# Reading the interface of a GrlR minibinder

The target was GrlR, a T3SS negative regulator from Bradyrhizobium.

Target sequence: MKNGLYSIHIHMLDGVKGRDSGVLVLRDGVLLGGGPYFWSHGSYSVGNGTWKGELATNQHSPFADPLVRPLFAGAEATSGFSGTFSGDDAEVFGTVLVAGHRSLGFRATLKWLAEI

Starting minibinder sequence: PKELLERLLRMAEERELDEGVFDELAELSNEEFIEVMKELSKEAKKRNLKEEFWDFAYMVYIFFKIKVNDENEEKREKAKEKLELIEKFIKENQ

Computed backbone of the complex, before any changes:
Amino acid sequence: MKNGLYSIHIHMLDGVKGRDSGVLVLRDGVLLGGGPYFWSHGSYSVGNGTWKGELATNQHSPFADPLVRPLFAGAEATSGFSGTFSGDDAEVFGTVLVAGHRSLGFRATLKWLAEI
Amino acid sequence: PKELLERLLRMAEERELDEGVFDELAELSNEEFIEVMKELSKEAKKRNLKEEFWDFAYMVYIFFKIKVNDENEEKREKAKEKLELIEKFIKENQ
Repeated sequence: MKNGLYSIHIHMLDGVKGRDSGVLVLRDGVLLGGGPYFWSHGSYSVGNGTWKGELATNQHSPFADPLVRPLFAGAEATSGFSGTFSGDDAEVFGTVLVAGHRSLGFRATLKWLAEI
Repeated sequence: PKELLERLLRMAEERELDEGVFDELAELSNEEFIEVMKELSKEAKKRNLKEEFWDFAYMVYIFFKIKVNDENEEKREKAKEKLELIEKFIKENQ
């Protein structure tokens, strides 16, 4: 799994249709990234074509449309994930702990964009 | 297999995921595994949860891609069989 800037496209199993996207920096087991409303920081480890990690996600900006509910109710969410990688591509699935109890499933795809 | 299917449907309706279901899917026979995935697809379509089903199916795919690298040889070989089955299922039904 090479260090670099990655795109990420996330599918949450929360009943809200559509895709979330953003960018991540992966470097030496450190994960930092975000999108228009949320940012994440965490860590990962690499195996033989596999990777796994954990991250925390917080809101950095309010939604432009006040009718859009916050996915995490404004609180920090924590996630664990596992996946695979090959070349410039990676995939993960995992769960997000929301409001201390709820485990929402997600999957995401990543693509390497640039060296850092 | 019938109890697992009912549990998967309830989790989809409640918008929750217990990651333990992946280990349960891995313990099914190959025939049972395919039958569960087919029935889940049919029921998800009826309930207007088609997109959620495909996200779950890709999670199952990723899970078995990881498991083919398991330290245990028997688990690796079982995972290879299930990986082939889920790949074929996705190709034929997408």

All structures and binding effects described here were predicted by computation, and none was measured.

## Helix 4 and the loop after helix 1

Round 1 made I62A+N69D in the starting design, the first reference, and the variant ranked far lower. Binder I62 had rested on the target strand carrying E91, V92 and F93, while binder N69 had touched target T50. Alanine removes most of a branched hydrophobic side chain, which may have left that strand poorly covered. The variant could not be placed reliably on GrlR, however, and the two mutations' effects could not be separated.

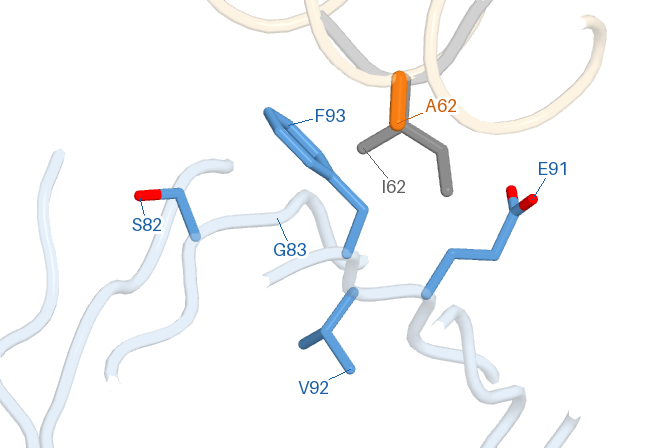
I62A laid onto the reference pose near target E91, V92 and F93, with the old side chain gray, the new one orange and target residues blue. The close-ups each come from a single predicted structure, whose polar contacts are dashed; only those that persist from model to model count as bonds in the text.

Round 2 tried E16L+L17R+E19L+I66E, and the modelled interface deteriorated severely. In the reference, E16 had touched target R102, L17 had lain against target T95 and G105, and E19 had hydrogen-bonded to that same threonine. Binder I66 had covered target S82 and G83. No dependable binding arrangement emerged, perhaps because two hydrophobic contacts became charges, which are costly to withdraw from water.

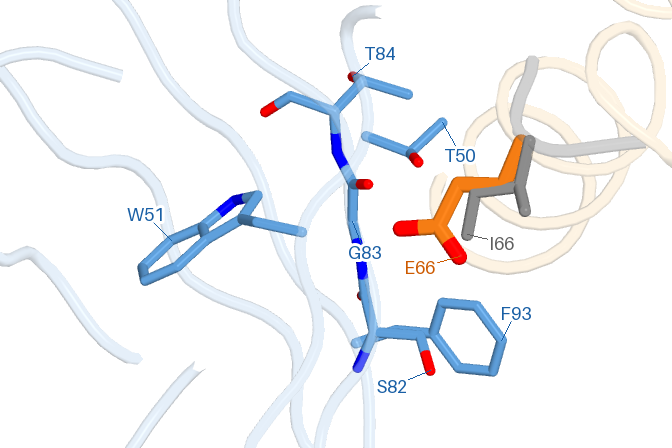
I66E laid onto the reference pose beside target S82, G83 and T84.

With E52P+D55N+F56L+Y61K, round 3 ranked higher and became the reference. Binder D55 had made a hydrogen bond to target H11 and a salt bridge to target R107. N55 instead hydrogen-bonded to the target backbone at M12 and L13, and to R107. Asparagine can donate as well as accept hydrogen bonds, which plausibly suited this backbone.

Binder P52 settled against target D14 and L56 reached target L13, where their predecessors had made little or no contact. Binder K61 had no lasting partner. Elsewhere, binder E51 gained contact with target G15, while E19 and K65 lost hydrogen bonds to target T95 and T84. All four mutations were carried forward, and none could be credited alone.

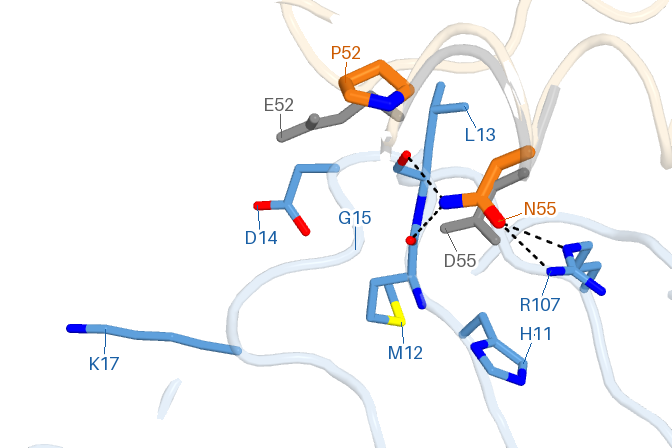
D55N and E52P with target M12, L13, D14 and R107.

The R15Y+F63Y pair of round 4 was expected to reduce affinity greatly. Binder R15 had formed a salt bridge with target D14 and a backbone hydrogen bond with target G105. Y15 touched target D14 and L104 but made neither bond. Binder Y63 stayed on target F93, while binder F22 left it. Hydrogen bonds from binder L17 to target S103 and binder N55 to target R107 also disappeared, and extra packing by binder I62 and I66 apparently did not compensate.

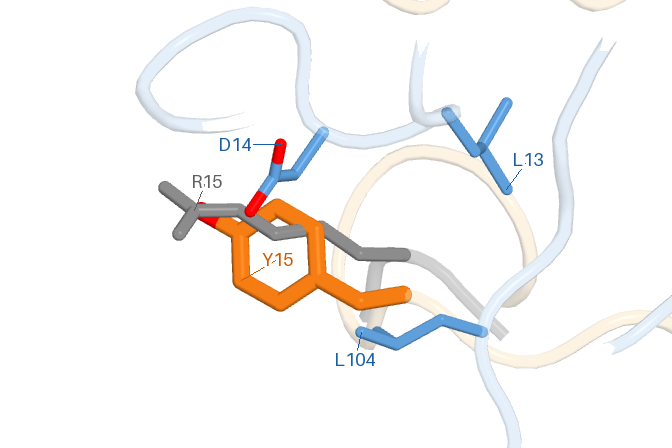
R15Y beside target L13, D14 and L104.

## Around target L13, F93 and R107

Round 5, E19N+M59E, ranked far below the reference. Binder E19 had touched target T95, and M59 had nestled among target L13, F93, F106 and R107. The variant's position was uncertain, but a carboxylate probably fitted badly in such hydrophobic surroundings, even with an arginine nearby.

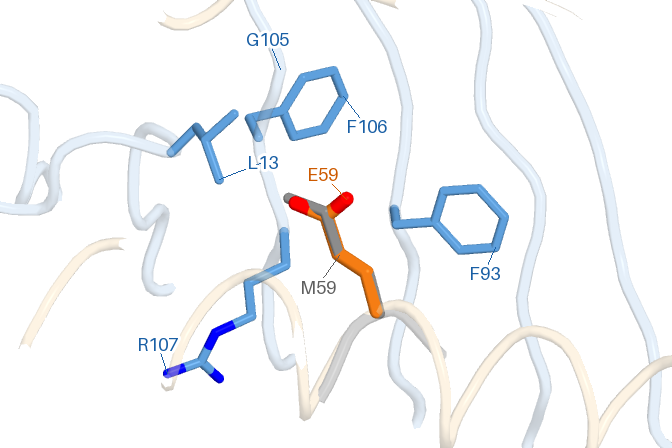
M59E laid onto the reference pose among target L13, F93, F106 and R107.

Round 6 combined R15Y+E16Y+L17N+M59F, and the modelled interface deteriorated sharply, leaving no trustworthy pose. The loop mutations removed the charges that had paired binder R15 with target D14 and binder E16 with target R102, along with the leucine lying on target T95 and G105. With so much altered, the result said little about phenylalanine at binder position 59.

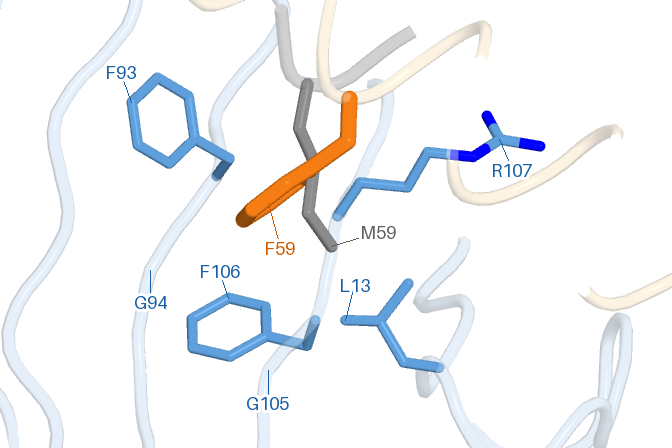
M59F with target L13, F93, F106 and R107.

In round 7, M59Y+K65Y ranked much lower. Tyrosine at binder position 59 would bring a rigid ring and a polar hydroxyl to the methionine's hydrophobic site, and at 65 it could not replace the salt bridge to target E91. Either might have hurt, but the complex was too uncertain to show new contacts.

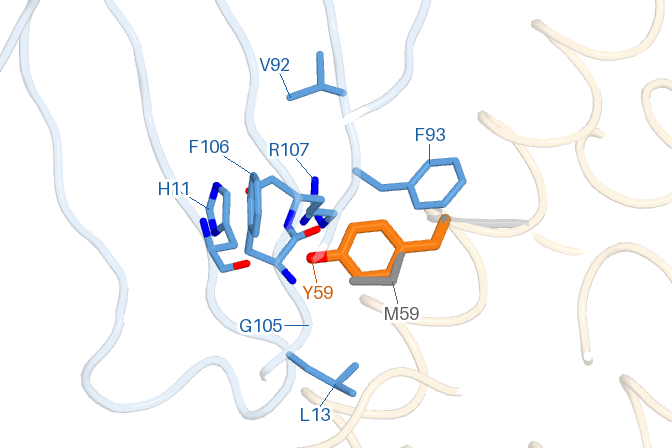
M59Y laid onto the reference pose near target L13, F93 and R107.

Round 8 introduced R15G+M59F, which was expected to enhance affinity and became the reference. Binder F59 kept methionine's partners, target L13, F93, F106 and R107, and added target G105, which binder L17 stopped touching. Binder G15 gave up the salt bridge to target D14 but retained the backbone hydrogen bond to G105. That salt bridge was therefore dispensable in this setting. The gain might have come from glycine's freedom of backbone shape, from the larger ring, or from both.

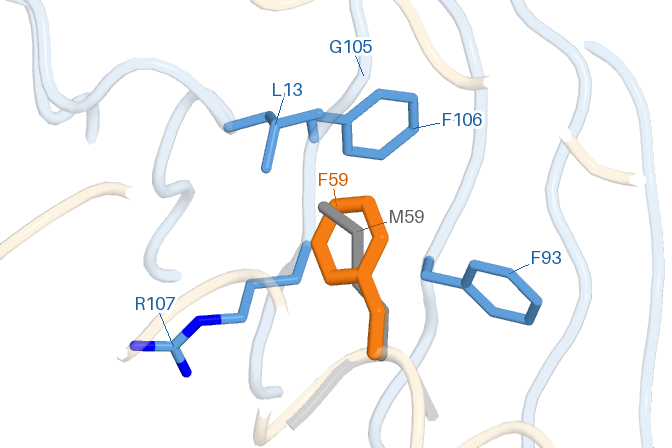
M59F surrounded by target L13, F93, G105, F106 and R107.

The round 9 variant, E16W+N55T+Y58Q, ranked lower. Binder W16 leaned on target R102, which glutamate had only grazed in this reference, and Q58 kept tyrosine's contact with target R107. Binder T55 still touched target L13 but lacked asparagine's hydrogen bonds to target M12, L13 and R107, perhaps because threonine was too short. Binder E51 and P52 also lost contact with the target loop, losses that seemed to outweigh a new salt bridge between binder E14 and target R102.

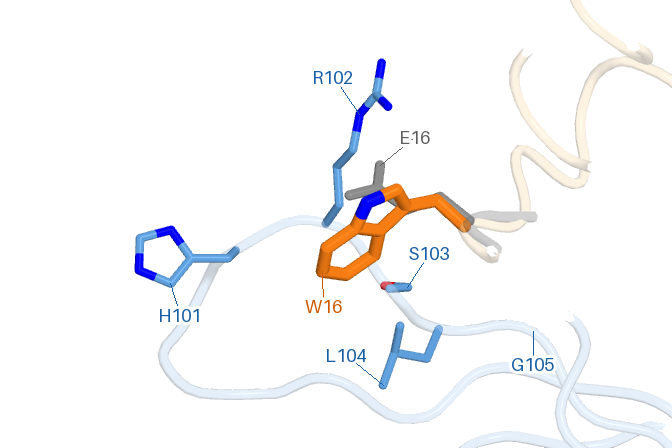
E16W beside target R102, S103 and L104.

Under M11I+F22R+N55T in round 10, the modelled interface deteriorated badly, and no reliable placement was found. Binder M11 had touched target L13, and F22 had met target F93. Replacing that aromatic partner with a charge was one likely cost. Another was threonine at binder position 55, which had failed to reproduce asparagine's hydrogen bonds in round 9.

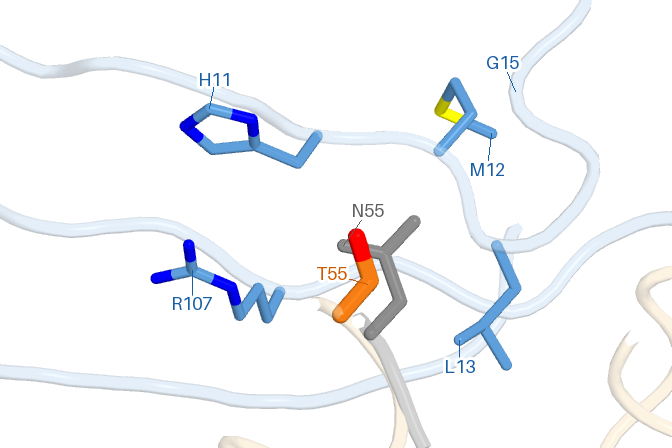
N55T near target M12, L13 and R107.

Round 11 brought G15R+P52L+F59S+I62V and ranked far lower. Binder F59 and I62 had both pressed on target F93, so shrinking them together probably stripped away much of its hydrophobic cover. The variant also replaced the glycine bonded to target G105 and the proline beside target D14. Without a credible pose, these effects could not be told apart.

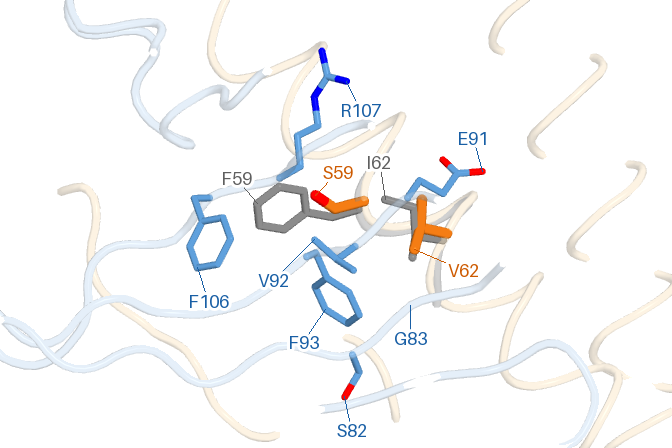
I62V and F59S laid onto the reference pose over target V92, F93 and F106.

A large reduction in affinity was predicted for round 12, R10K+E19L+N55D+Y58K. Binder D55 recovered its salt bridge with target R107 but lost the hydrogen bonds to the target backbone, and binder E51 and P52 again left the target loop. Binder K58 placed a positive charge beside target R107, a likely repulsion where tyrosine had been neutral. Neither K10 nor L19 of the binder made a persistent contact.

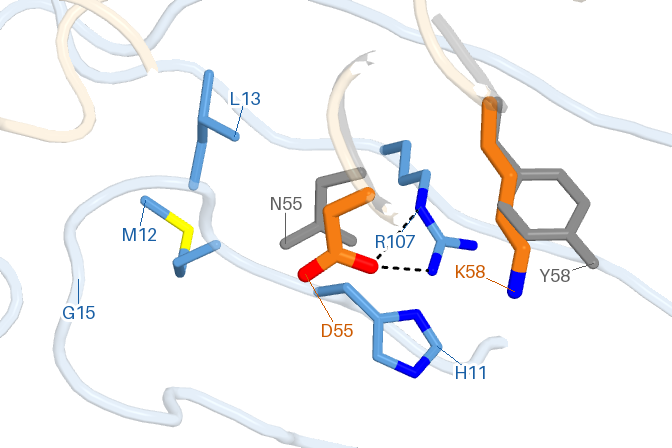
N55D and Y58K with target M12, L13 and R107.

## The beginning and middle of helix 4

Round 13 made N48G+K50E+F59M, ranked higher and supplied the next reference. Binder positions 48 and 50 had no stable target contact before or after. The restored M59 touched target L13, F93, F106 and R107, while contact with target G105 passed back to binder L17. These small shifts did not explain the gain. Glycine and glutamate may have suited the turn into helix 4, so the result did not establish methionine as better than phenylalanine.

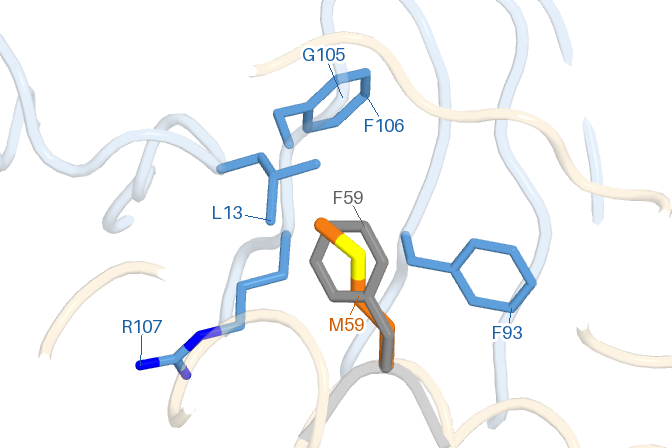
F59M among target L13, F93, G105, F106 and R107.

P52L+M59S+I62K, in round 14, ranked far beneath the new reference. As in round 11, the binder lost its proline beside target D14 and its large hydrophobic residue at 59, and could not be positioned with confidence. This time a lysine also replaced the isoleucine on target E91, V92 and F93. Any attraction to that glutamate was apparently too little to offset the combined changes.

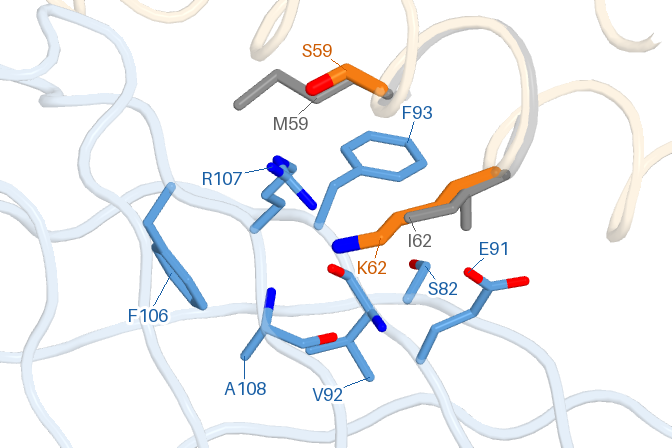
I62K and M59S laid onto the reference pose near target E91, F93 and R107.

Round 15 paired E51H+M59F, and the modelled interface deteriorated greatly. Binder H51 kept the contact with target G15, and F59 again reached target G105. Binder M11 gained contact with target L13, but L17 came off target G105, F22 came off target F93, and E14 lost a backbone hydrogen bond to target R102. The ring may have displaced its neighbors. Yet M59F had been part of the improvement in round 8, so either its effect depended on the surrounding sequence or the accompanying mutations drove the outcomes.

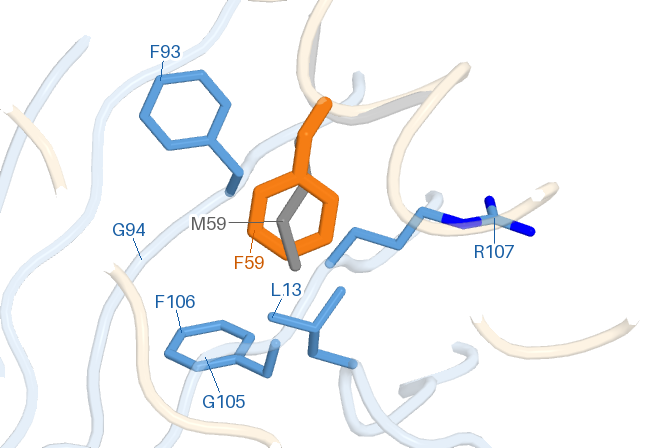
M59F beside target L13, F93, G105 and R107.

## The binder loop and the edges of the interface

Round 16 tested M11V+G15S+E16Y+Y58W, which was expected to reduce affinity substantially. In the reference, M11 had only brushed target L13, G15 had bonded to the backbone of target G105, E16 had formed a salt bridge with target R102, and Y58 had lain on target R107. Losing the charge pair and the glycine's flexibility could both have mattered, though the new arrangement was too uncertain to confirm either.

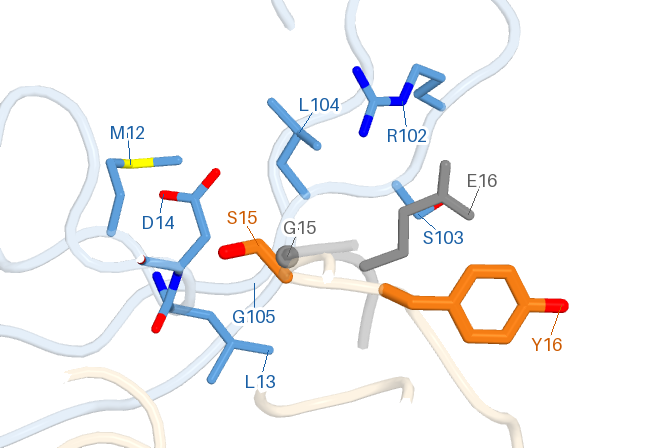
G15S and E16Y laid onto the reference pose along target R102, S103, L104 and G105.

In round 17, G15Y+L56W ranked much lower. Binder Y15 preserved the backbone bond to target G105 and added contacts with target L13 and D14. However, binder W56 scarcely reached L13, binder N55 lost both its packing and its hydrogen bond to that leucine, and binder P52 left D14. The two bulky rings seemed to have disturbed the seating of helix 4, illustrating how a new contact can come at the expense of existing ones.

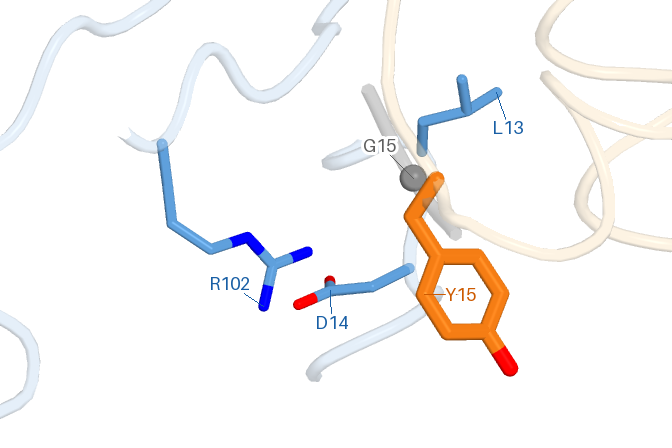
G15Y near target L13, D14 and R102.

The modelled interface deteriorated steeply with E19A+P52L in round 18. Binder E19 had rested against target F93, a contact that alanine did not keep. Binder L52 still touched target D14, but neighboring E51 lost target G15. Proline often suits the first turn of a helix and may have held this end in shape, although the modest contact changes did not fully account for so large a drop.

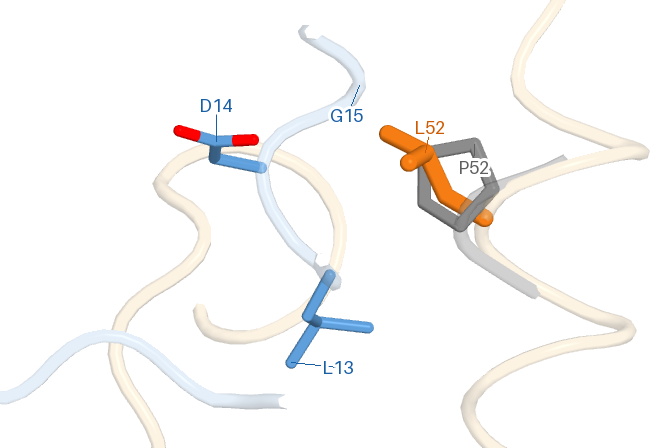
P52L beside target L13, D14 and G15.

Round 19, E14H+K65E, ranked about level with the reference and was not carried forward. Binder H14 kept the backbone hydrogen bond to target R102. Binder E65 replaced the salt bridge to target E91 with a close approach of like charges, but hydrogen-bonded to target T84, while binder E51 gained a salt bridge with target K17. The gains and losses may have cancelled.

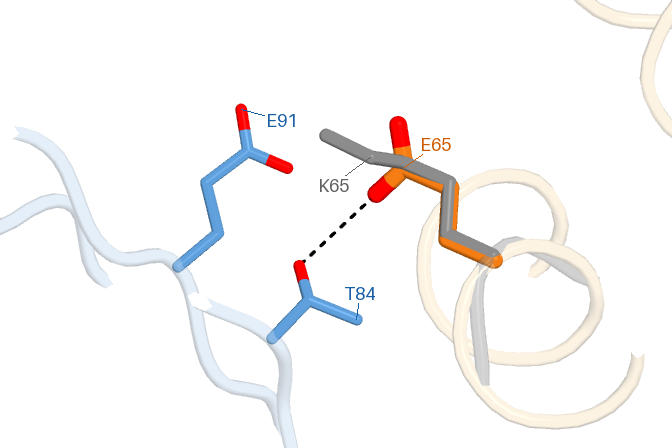
K65E with target T84 and E91.

## The whole interface

The round 13 design was the best overall and ranked far higher than the start, with a confidently predicted interface. It carried R15G+N48G+K50E+E52P+D55N+F56L+Y61K, position 59 having returned to methionine.

Final minibinder sequence: PKELLERLLRMAEEGELDEGVFDELAELSNEEFIEVMKELSKEAKKRGLEEPFWNLAYMVKIFFKIKVNDENEEKREKAKEKLELIEKFIKENQ

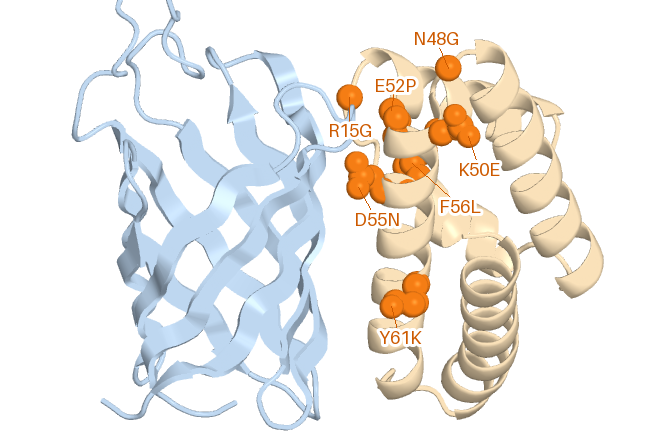
The final complex, with the target pale blue, the binder pale orange and side chains that differ from the start as orange spheres.

The predictions favored hydrophobic cover for target L13 and F93. Binder L56 met the leucine, L17, F22, I62 and F63 gathered around the phenylalanine, and M59 bridged the two. Methionine served at position 59, as did phenylalanine in one setting. Every variant with a small or charged residue at 59, or a smaller or charged one at 62, ranked far lower. Because mutations always came in groups, these and the other preferences remained inferences.

Around that center, the predictions favored hydrogen bonds to the target backbone. Binder G15 and L17 paired through their own backbones with target G105 and S103, and asparagine at binder position 55 reached target M12 and L13, with P52 nearby. Aspartate and threonine did not reproduce those bonds. Binder Y58 offered a neutral surface to target R107, and E16 an opposite charge to target R102, whereas the salt bridges from binder positions 15 and 65 appeared replaceable.

The substitutions to avoid, judging by the rankings, included tyrosine at binder position 15, tryptophan at 56, leucine at 52, a positive charge at 58, and charges in place of the hydrophobic residues at 17, 22 and 66. Overall, the predictions favored a binder with a compact loop, an asparagine for the target backbone and a well-filled, uncharged center.